# Side-chain swaps in a minibinder against HadC

The target is HadC, a (3R)-hydroxyacyl-ACP dehydratase subunit from Dermatophilus congolensis: MSSLAALEGQSWPSAAPFEVGREHVRAFARVVGASASVHFDVQAARSAGFEDLVAPVTFVATVAQQSEWLLWGDPQVGIDFHRVVHGEERIEIVRPIVAGDVLSAGLLIERVREVRGNTMLTTRTDLSGADGVRLASVWSMIVVRADEVEGNS

The starting design is an 88-residue minibinder: MSALERFVEKIRRFDGVDAEAEEFPLGLVRVTVDLRARQVRAVRSFVTRESEFPILAIVREDDGGFVPARRFPPDERIRIIVVLRLPQ

The target site includes a helix carrying A27, F28, R30, V31 and V32, a helical stretch from V57 to Q65, and a strand from V84 to I91. The helices offer mostly nonpolar side chains, while the strand includes H86, E88, E89 and R90.

Every structure and effect described here comes from computer prediction, not from measurement. Each step makes one or more swaps in the best design so far, called the reference, and is compared with it. The first reference is the starting design, which the prediction cannot place reliably on the target.

Step 1. R38S/A42E/E76R is predicted to be neutral. These swaps rearrange charge on the binder's second helix and a loop. Neither version has a dependable position on the target, so there are no contacts to interpret, and the reference stays.

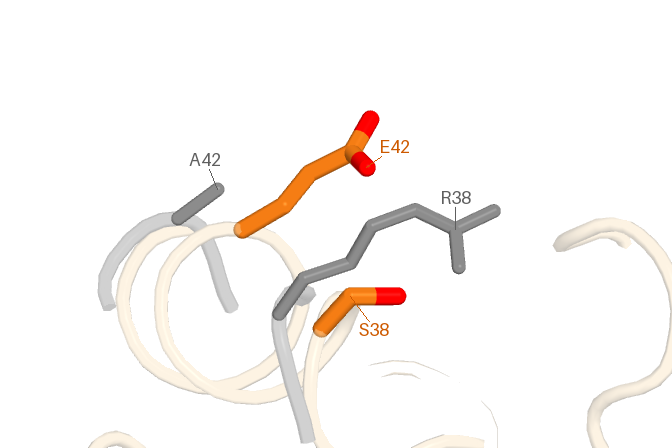
R38S and A42E have no target residue near enough to draw; throughout the close-ups, old side chains are gray, new ones orange and target residues blue. Each close-up shows one of several predicted models, with close polar atoms joined by dashes; the text counts only contacts that most of the models share.

Step 2. L28Q/L56Y scores below the reference. Leucines on the binder's second and third strands become a polar amide and a larger aromatic. Placement remains uncertain, leaving the drop unexplained, and both leucines stay.

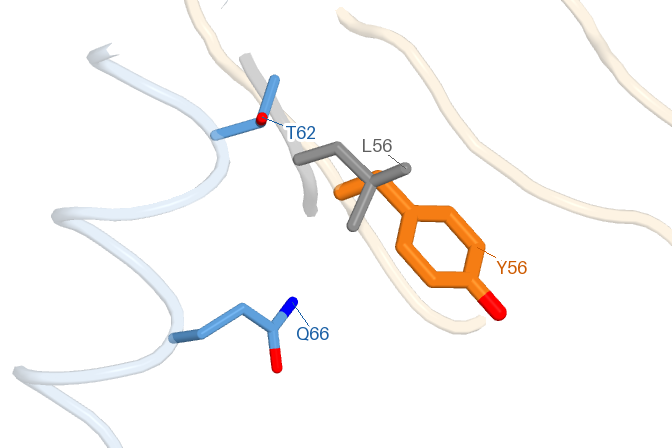
L56Y is shown with target T62 and Q66.

Step 3. R30E/R41I/E61Y ranks worse. The binder loses arginines from its second strand and second helix and gains a loop tyrosine. With no reliable pose, contacts cannot say which swap matters. None is kept.

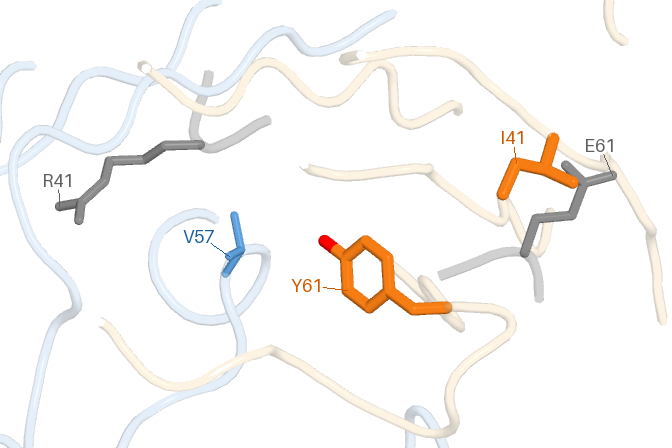
E61Y and R41I appear near target V57, with the old binder laid onto the new pose.

Step 4. P54F/V83L is predicted to be harmful. Both swaps add nonpolar bulk, in a binder loop and on the fourth strand. The added bulk does not settle the binder on the target, and it is discarded.

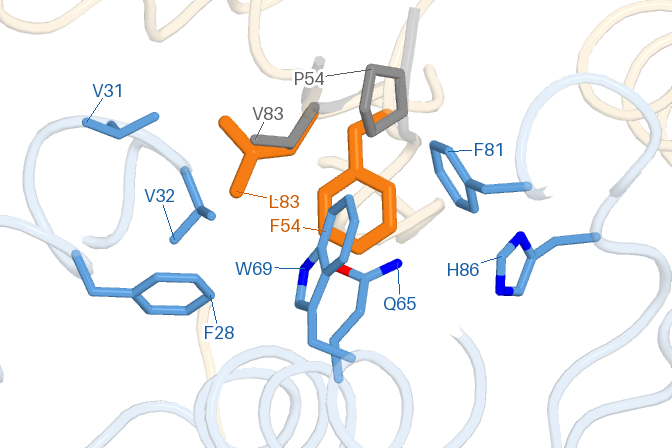
V83L and P54F are shown with target residues including F28, V31, Q65 and H86, with the old binder laid onto the new pose.

Step 5. R30F/R49Y/F66Y also scores below the reference. Two binder arginines become aromatic and a loop phenylalanine gains a hydroxyl. The pose is still too uncertain to suggest a cause, and the starting design remains the reference.

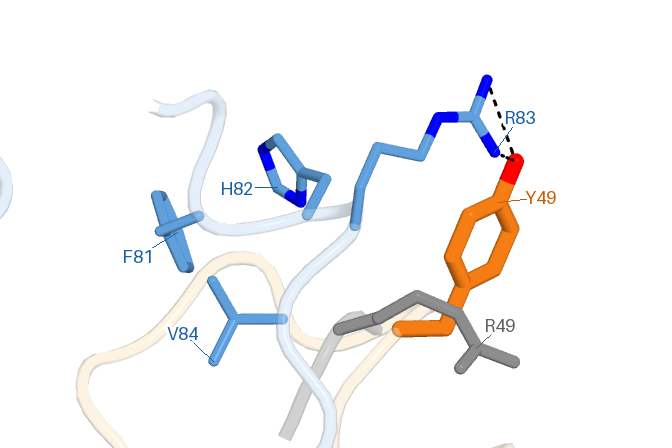
R49Y is shown beside target F81, H82, R83 and V84.

Step 6. V59A is predicted to be beneficial and becomes the reference. The binder now takes a definite position, with A59 on its third strand nestled against target V32 and T58. Alanine has two fewer methyl groups than valine, so the likely explanation is a tight space, where a smaller side chain lets the strand come closer.

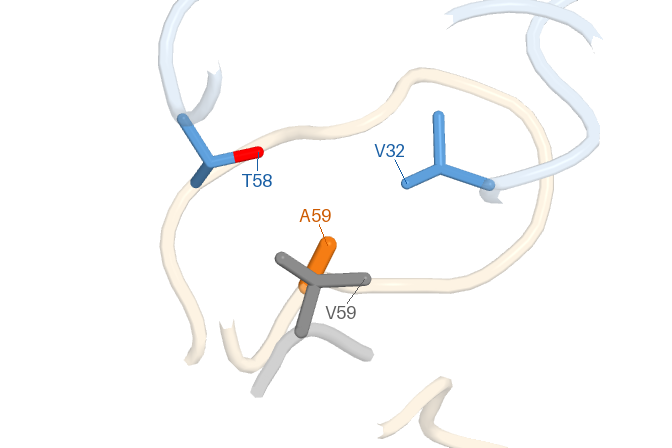
V59A is shown with target V32 and T58.

Step 7. A57G ranks worse. Binder A57 rests against target F28, and with glycine there the pose becomes uncertain. Losing the methyl probably removes useful contact with the ring, and glycine may also loosen the strand. Alanine stays.

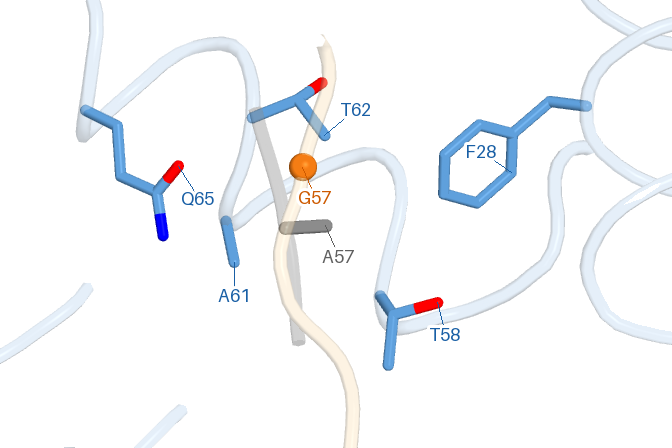
A57G is shown with target F28, T58, A61, T62 and Q65.

Step 8. R60E/I81N is predicted to be strongly deleterious. In the reference, binder R60 only grazes target V32, while I81 on the fourth strand sits against it. The variant has no reliable placement and is dropped. A polar asparagine plausibly suits that valine poorly, though the charge reversal may contribute.

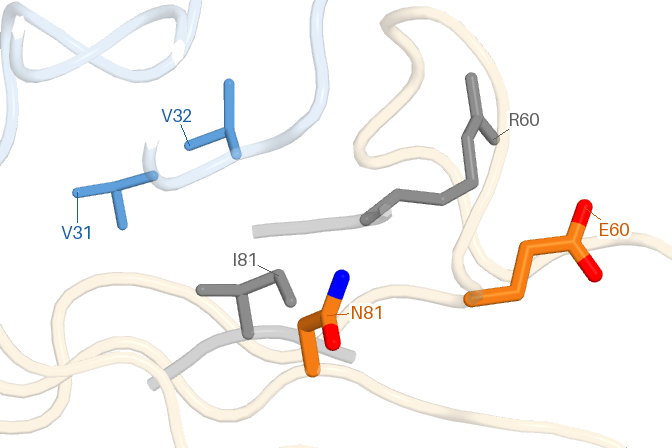
I81N and R60E are shown with target V31 and V32.

Step 9. R49Q is predicted to be harmless, with no clear gain. On the binder's second helix, R49 brushes target H82, V84 and V85, and glutamine brushes only V85. Such marginal contacts seem to need little from the positive charge. The reference is unchanged.

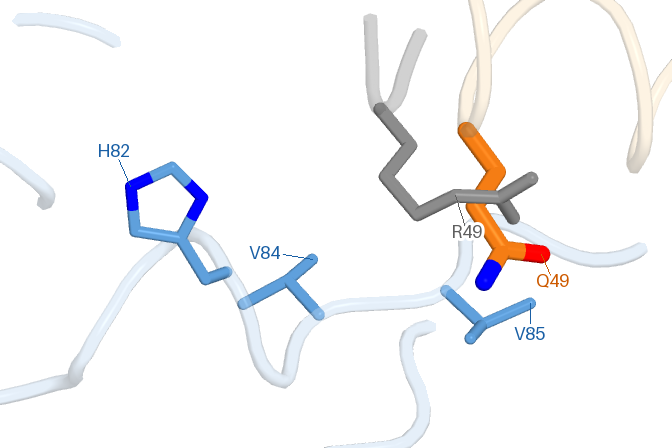
R49Q is shown with target H82, V84 and V85.

Step 10. T48F scores above the reference and is carried forward. Both the old and new residues lie against target H86 from the binder's second helix. The partner is the same, but an aromatic ring probably covers the histidine more fully than threonine can.

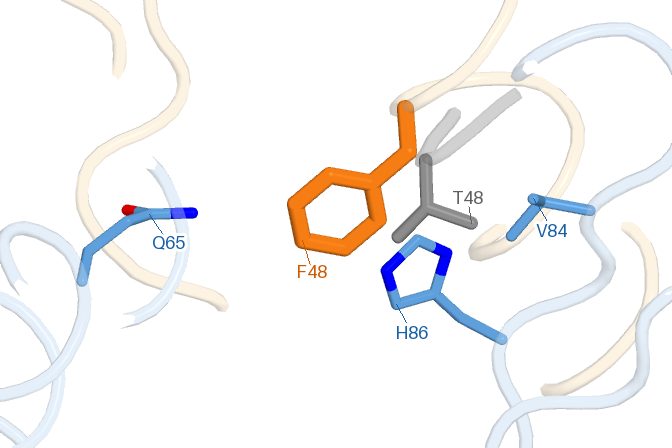
T48F is shown with target Q65, V84 and H86.

Step 11. I55V/E61A is predicted to be helpful, and both loop swaps are kept. Binder I55 has only slight contact with target Q65, whereas V55 hydrogen-bonds to it through the backbone. Position 61 skims target V32 either way. A shorter side chain may let the loop approach Q65, but removing the acid could also help.

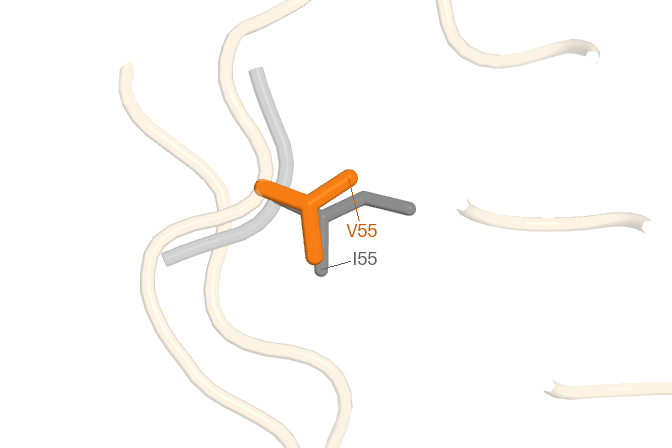
I55V is shown, with no target residue near enough to draw.

Step 12. S45Y/A61W/I81M ranks far worse and is rejected. In the reference, binder S45 hydrogen-bonds to the backbone of target H86, while A61 lightly touches V32 and I81 presses against it. The variant loses its defined pose. Tyrosine probably cannot reproduce serine's short-range bond, and the other swaps may disturb the fit around V32.

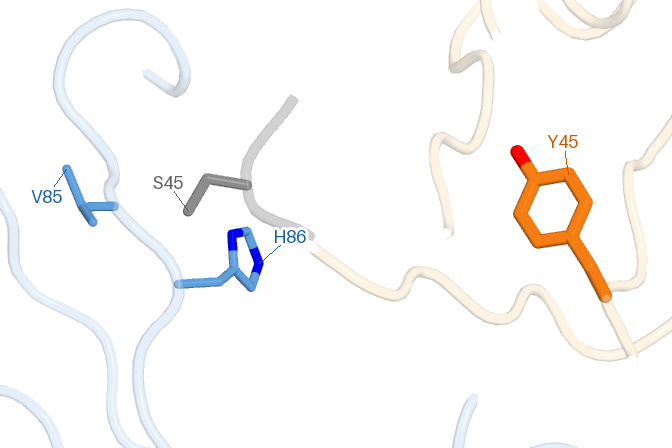
S45Y is shown with target V85 and H86, with the variant laid onto the earlier design's pose.

Step 13. F66E/P68R scores far below the reference and is not kept. Binder F66 lies along target E89, R90 and I91, while P68 has no consistent partner. In the variant, E66 only brushes target H39, P56, V57 and T58, and R68 grazes E89. Binder G65 gains backbone hydrogen bonds with target V57 and T58, but A59 loses its contact with V32 and T58, and binder R30 loses its bond to the backbone of target R30. The loop seems to rearrange at the expense of the central fit.

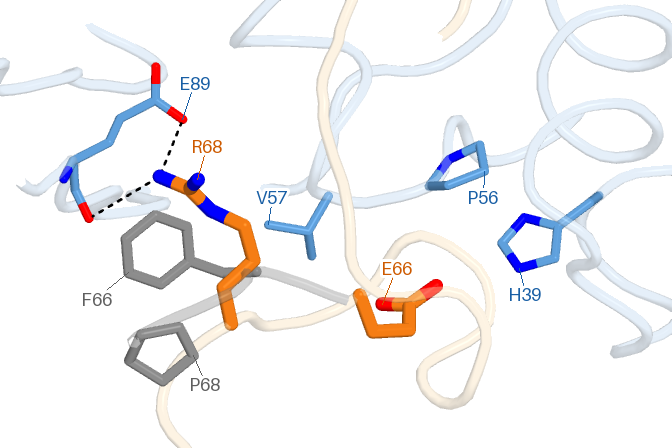
F66E and P68R are shown with target H39, P56, V57 and E89, with the old binder laid onto the new pose.

Step 14. L26K/A59Y/V83F is predicted to be very harmful. Binder L26 is peripheral, just reaching target E23 and A27, but A59 fits against V32 and T58, and V83 against F28 and V31. The variant cannot be placed reliably and is dropped. Large rings probably crowd these spots, consistent with step 6, although no swap is isolated.

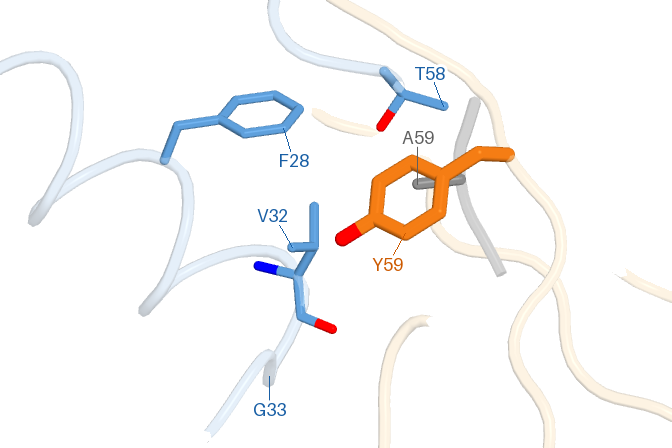
A59Y is shown with target F28, V32, G33 and T58, with the variant laid onto the earlier design's pose.

Step 15. V29A/F53L/F66E ranks better and becomes the reference. Binder position 29 still grazes target V31, and position 53 has no lasting contact. E66 gives up phenylalanine's contacts with target E89 and R90, but stays against I91 and hydrogen-bonds to its backbone. That bond may explain the gain, though the other swaps could share in it. F66E also appears in step 13, so its result evidently depends on the accompanying swaps.

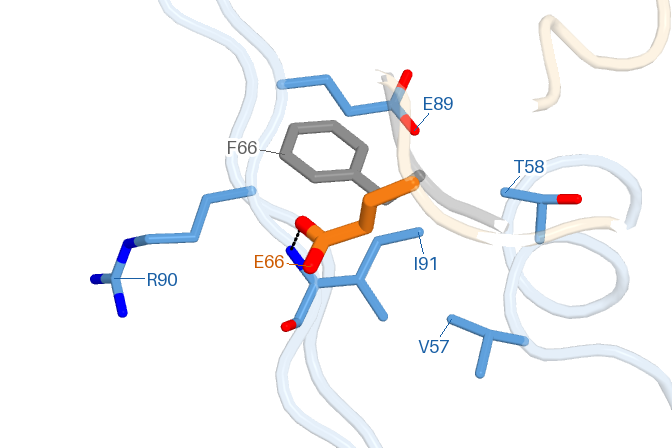
F66E is shown with target V57, T58, E89, R90 and I91.

Step 16. R30Q/L56F/E66N is predicted to be severely deleterious, and the reference stays. Binder R30 lies against target V31 and hydrogen-bonds to the backbone of target R30 and V31. Binder L56 contacts T62 and shares a backbone hydrogen bond with it, while E66 holds I91. The pose becomes uncertain, perhaps because the amides lack the reach of the residues they replace or the ring crowds T62.

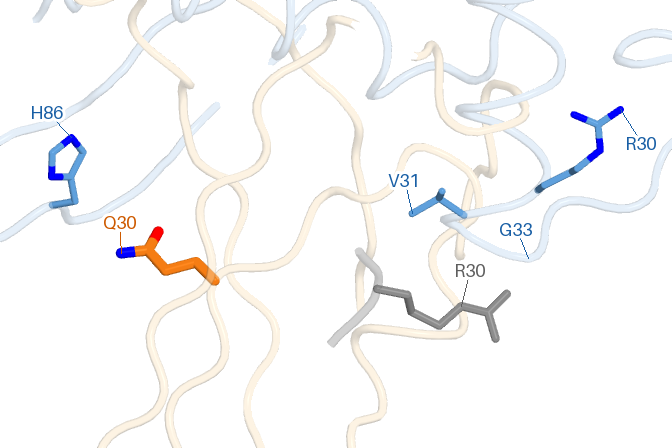
R30Q is shown with target R30, V31, G33 and H86, with the variant laid onto the earlier design's pose.

Step 17. F24W/R41H/D62Y scores far below the reference and is discarded. Binder F24 leans on target R30 and V31, R41 forms a salt bridge with E88, and D62 shares a backbone hydrogen bond with V32. The variant has no dependable pose. Histidine, shorter and mostly uncharged, is a poor substitute in a salt bridge, and the larger rings may fit badly. Their effects cannot be separated.

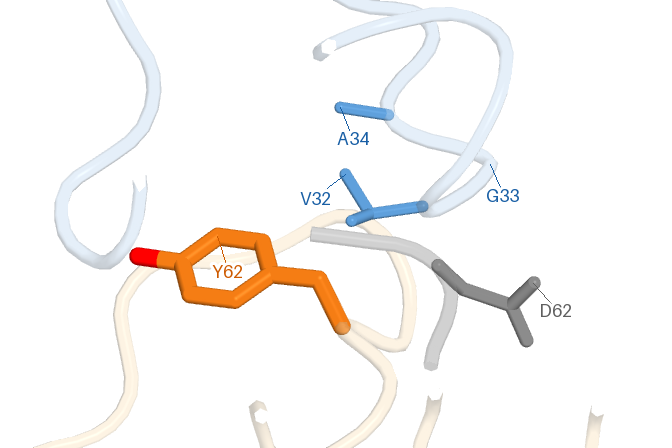
D62Y is shown with target V32, G33 and A34, with the variant laid onto the earlier design's pose.

Step 18. V8A/P68R/F72Y is predicted to be beneficial and is kept. Binder positions 8 and 72 have no persistent target contact before or after, and R68, unlike the proline, just reaches target I91. Elsewhere, binder R44 gains a hydrogen bond to the backbone of target G87, while binder R30 loses its bond to target R30. The gain may be indirect, as these contacts do not clearly explain it.

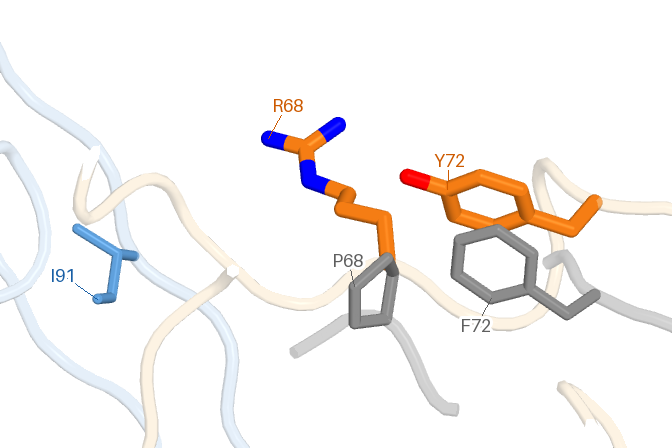
P68R and F72Y are shown with target I91.

The best design is the one from step 18, which ranks far better than the start and has a confidently predicted interface. It carries V8A/V29A/T48F/F53L/I55V/V59A/E61A/F66E/P68R/F72Y: MSALERFAEKIRRFDGVDAEAEEFPLGLARVTVDLRARQVRAVRSFVFRESELPVLAIARADDGGEVRARRYPPDERIRIIVVLRLPQ

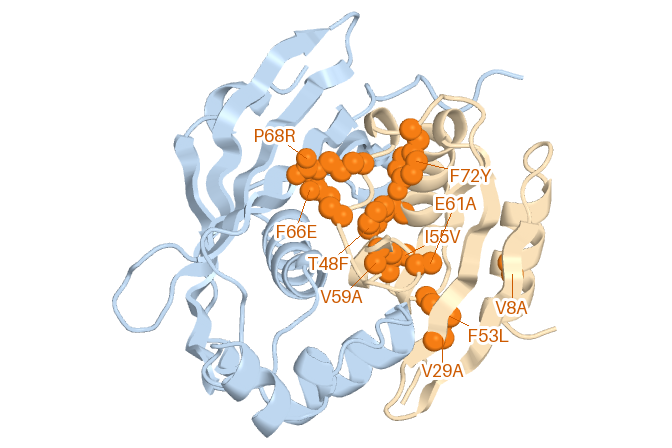
The final complex shows the target in pale blue and the binder in pale orange, with side chains that differ from the start as orange spheres.

The predictions favor a close nonpolar fit against the target's helices. They prefer alanine at binder 59, against target V32 and T58, and at binder 57, against F28. Binder F24, L28, I81 and V83 cover the patch from target A27 to V32, and L56 meets T62. Binder R30 reaches the backbone of V31, while the backbones of D62 and G64 bond to V32 and T58.

Along the target's strand, the predictions favor an aromatic at binder 48 against H86, with polar groups around it. Binder S45, R44 and E66 hydrogen-bond to the backbone of target H86, G87 and I91, respectively, and R44 and R70 pair with target E89 and E88. Most of these residues are never varied alone, so their individual importance is inferred.

The predictions argue against glycine at 57 and anything as large as valine at 59. On the weaker evidence of combined swaps, they also disfavor a polar residue at 81, large rings at 45, 56 or 83, and loop changes that pull A59 away from target V32 and T58.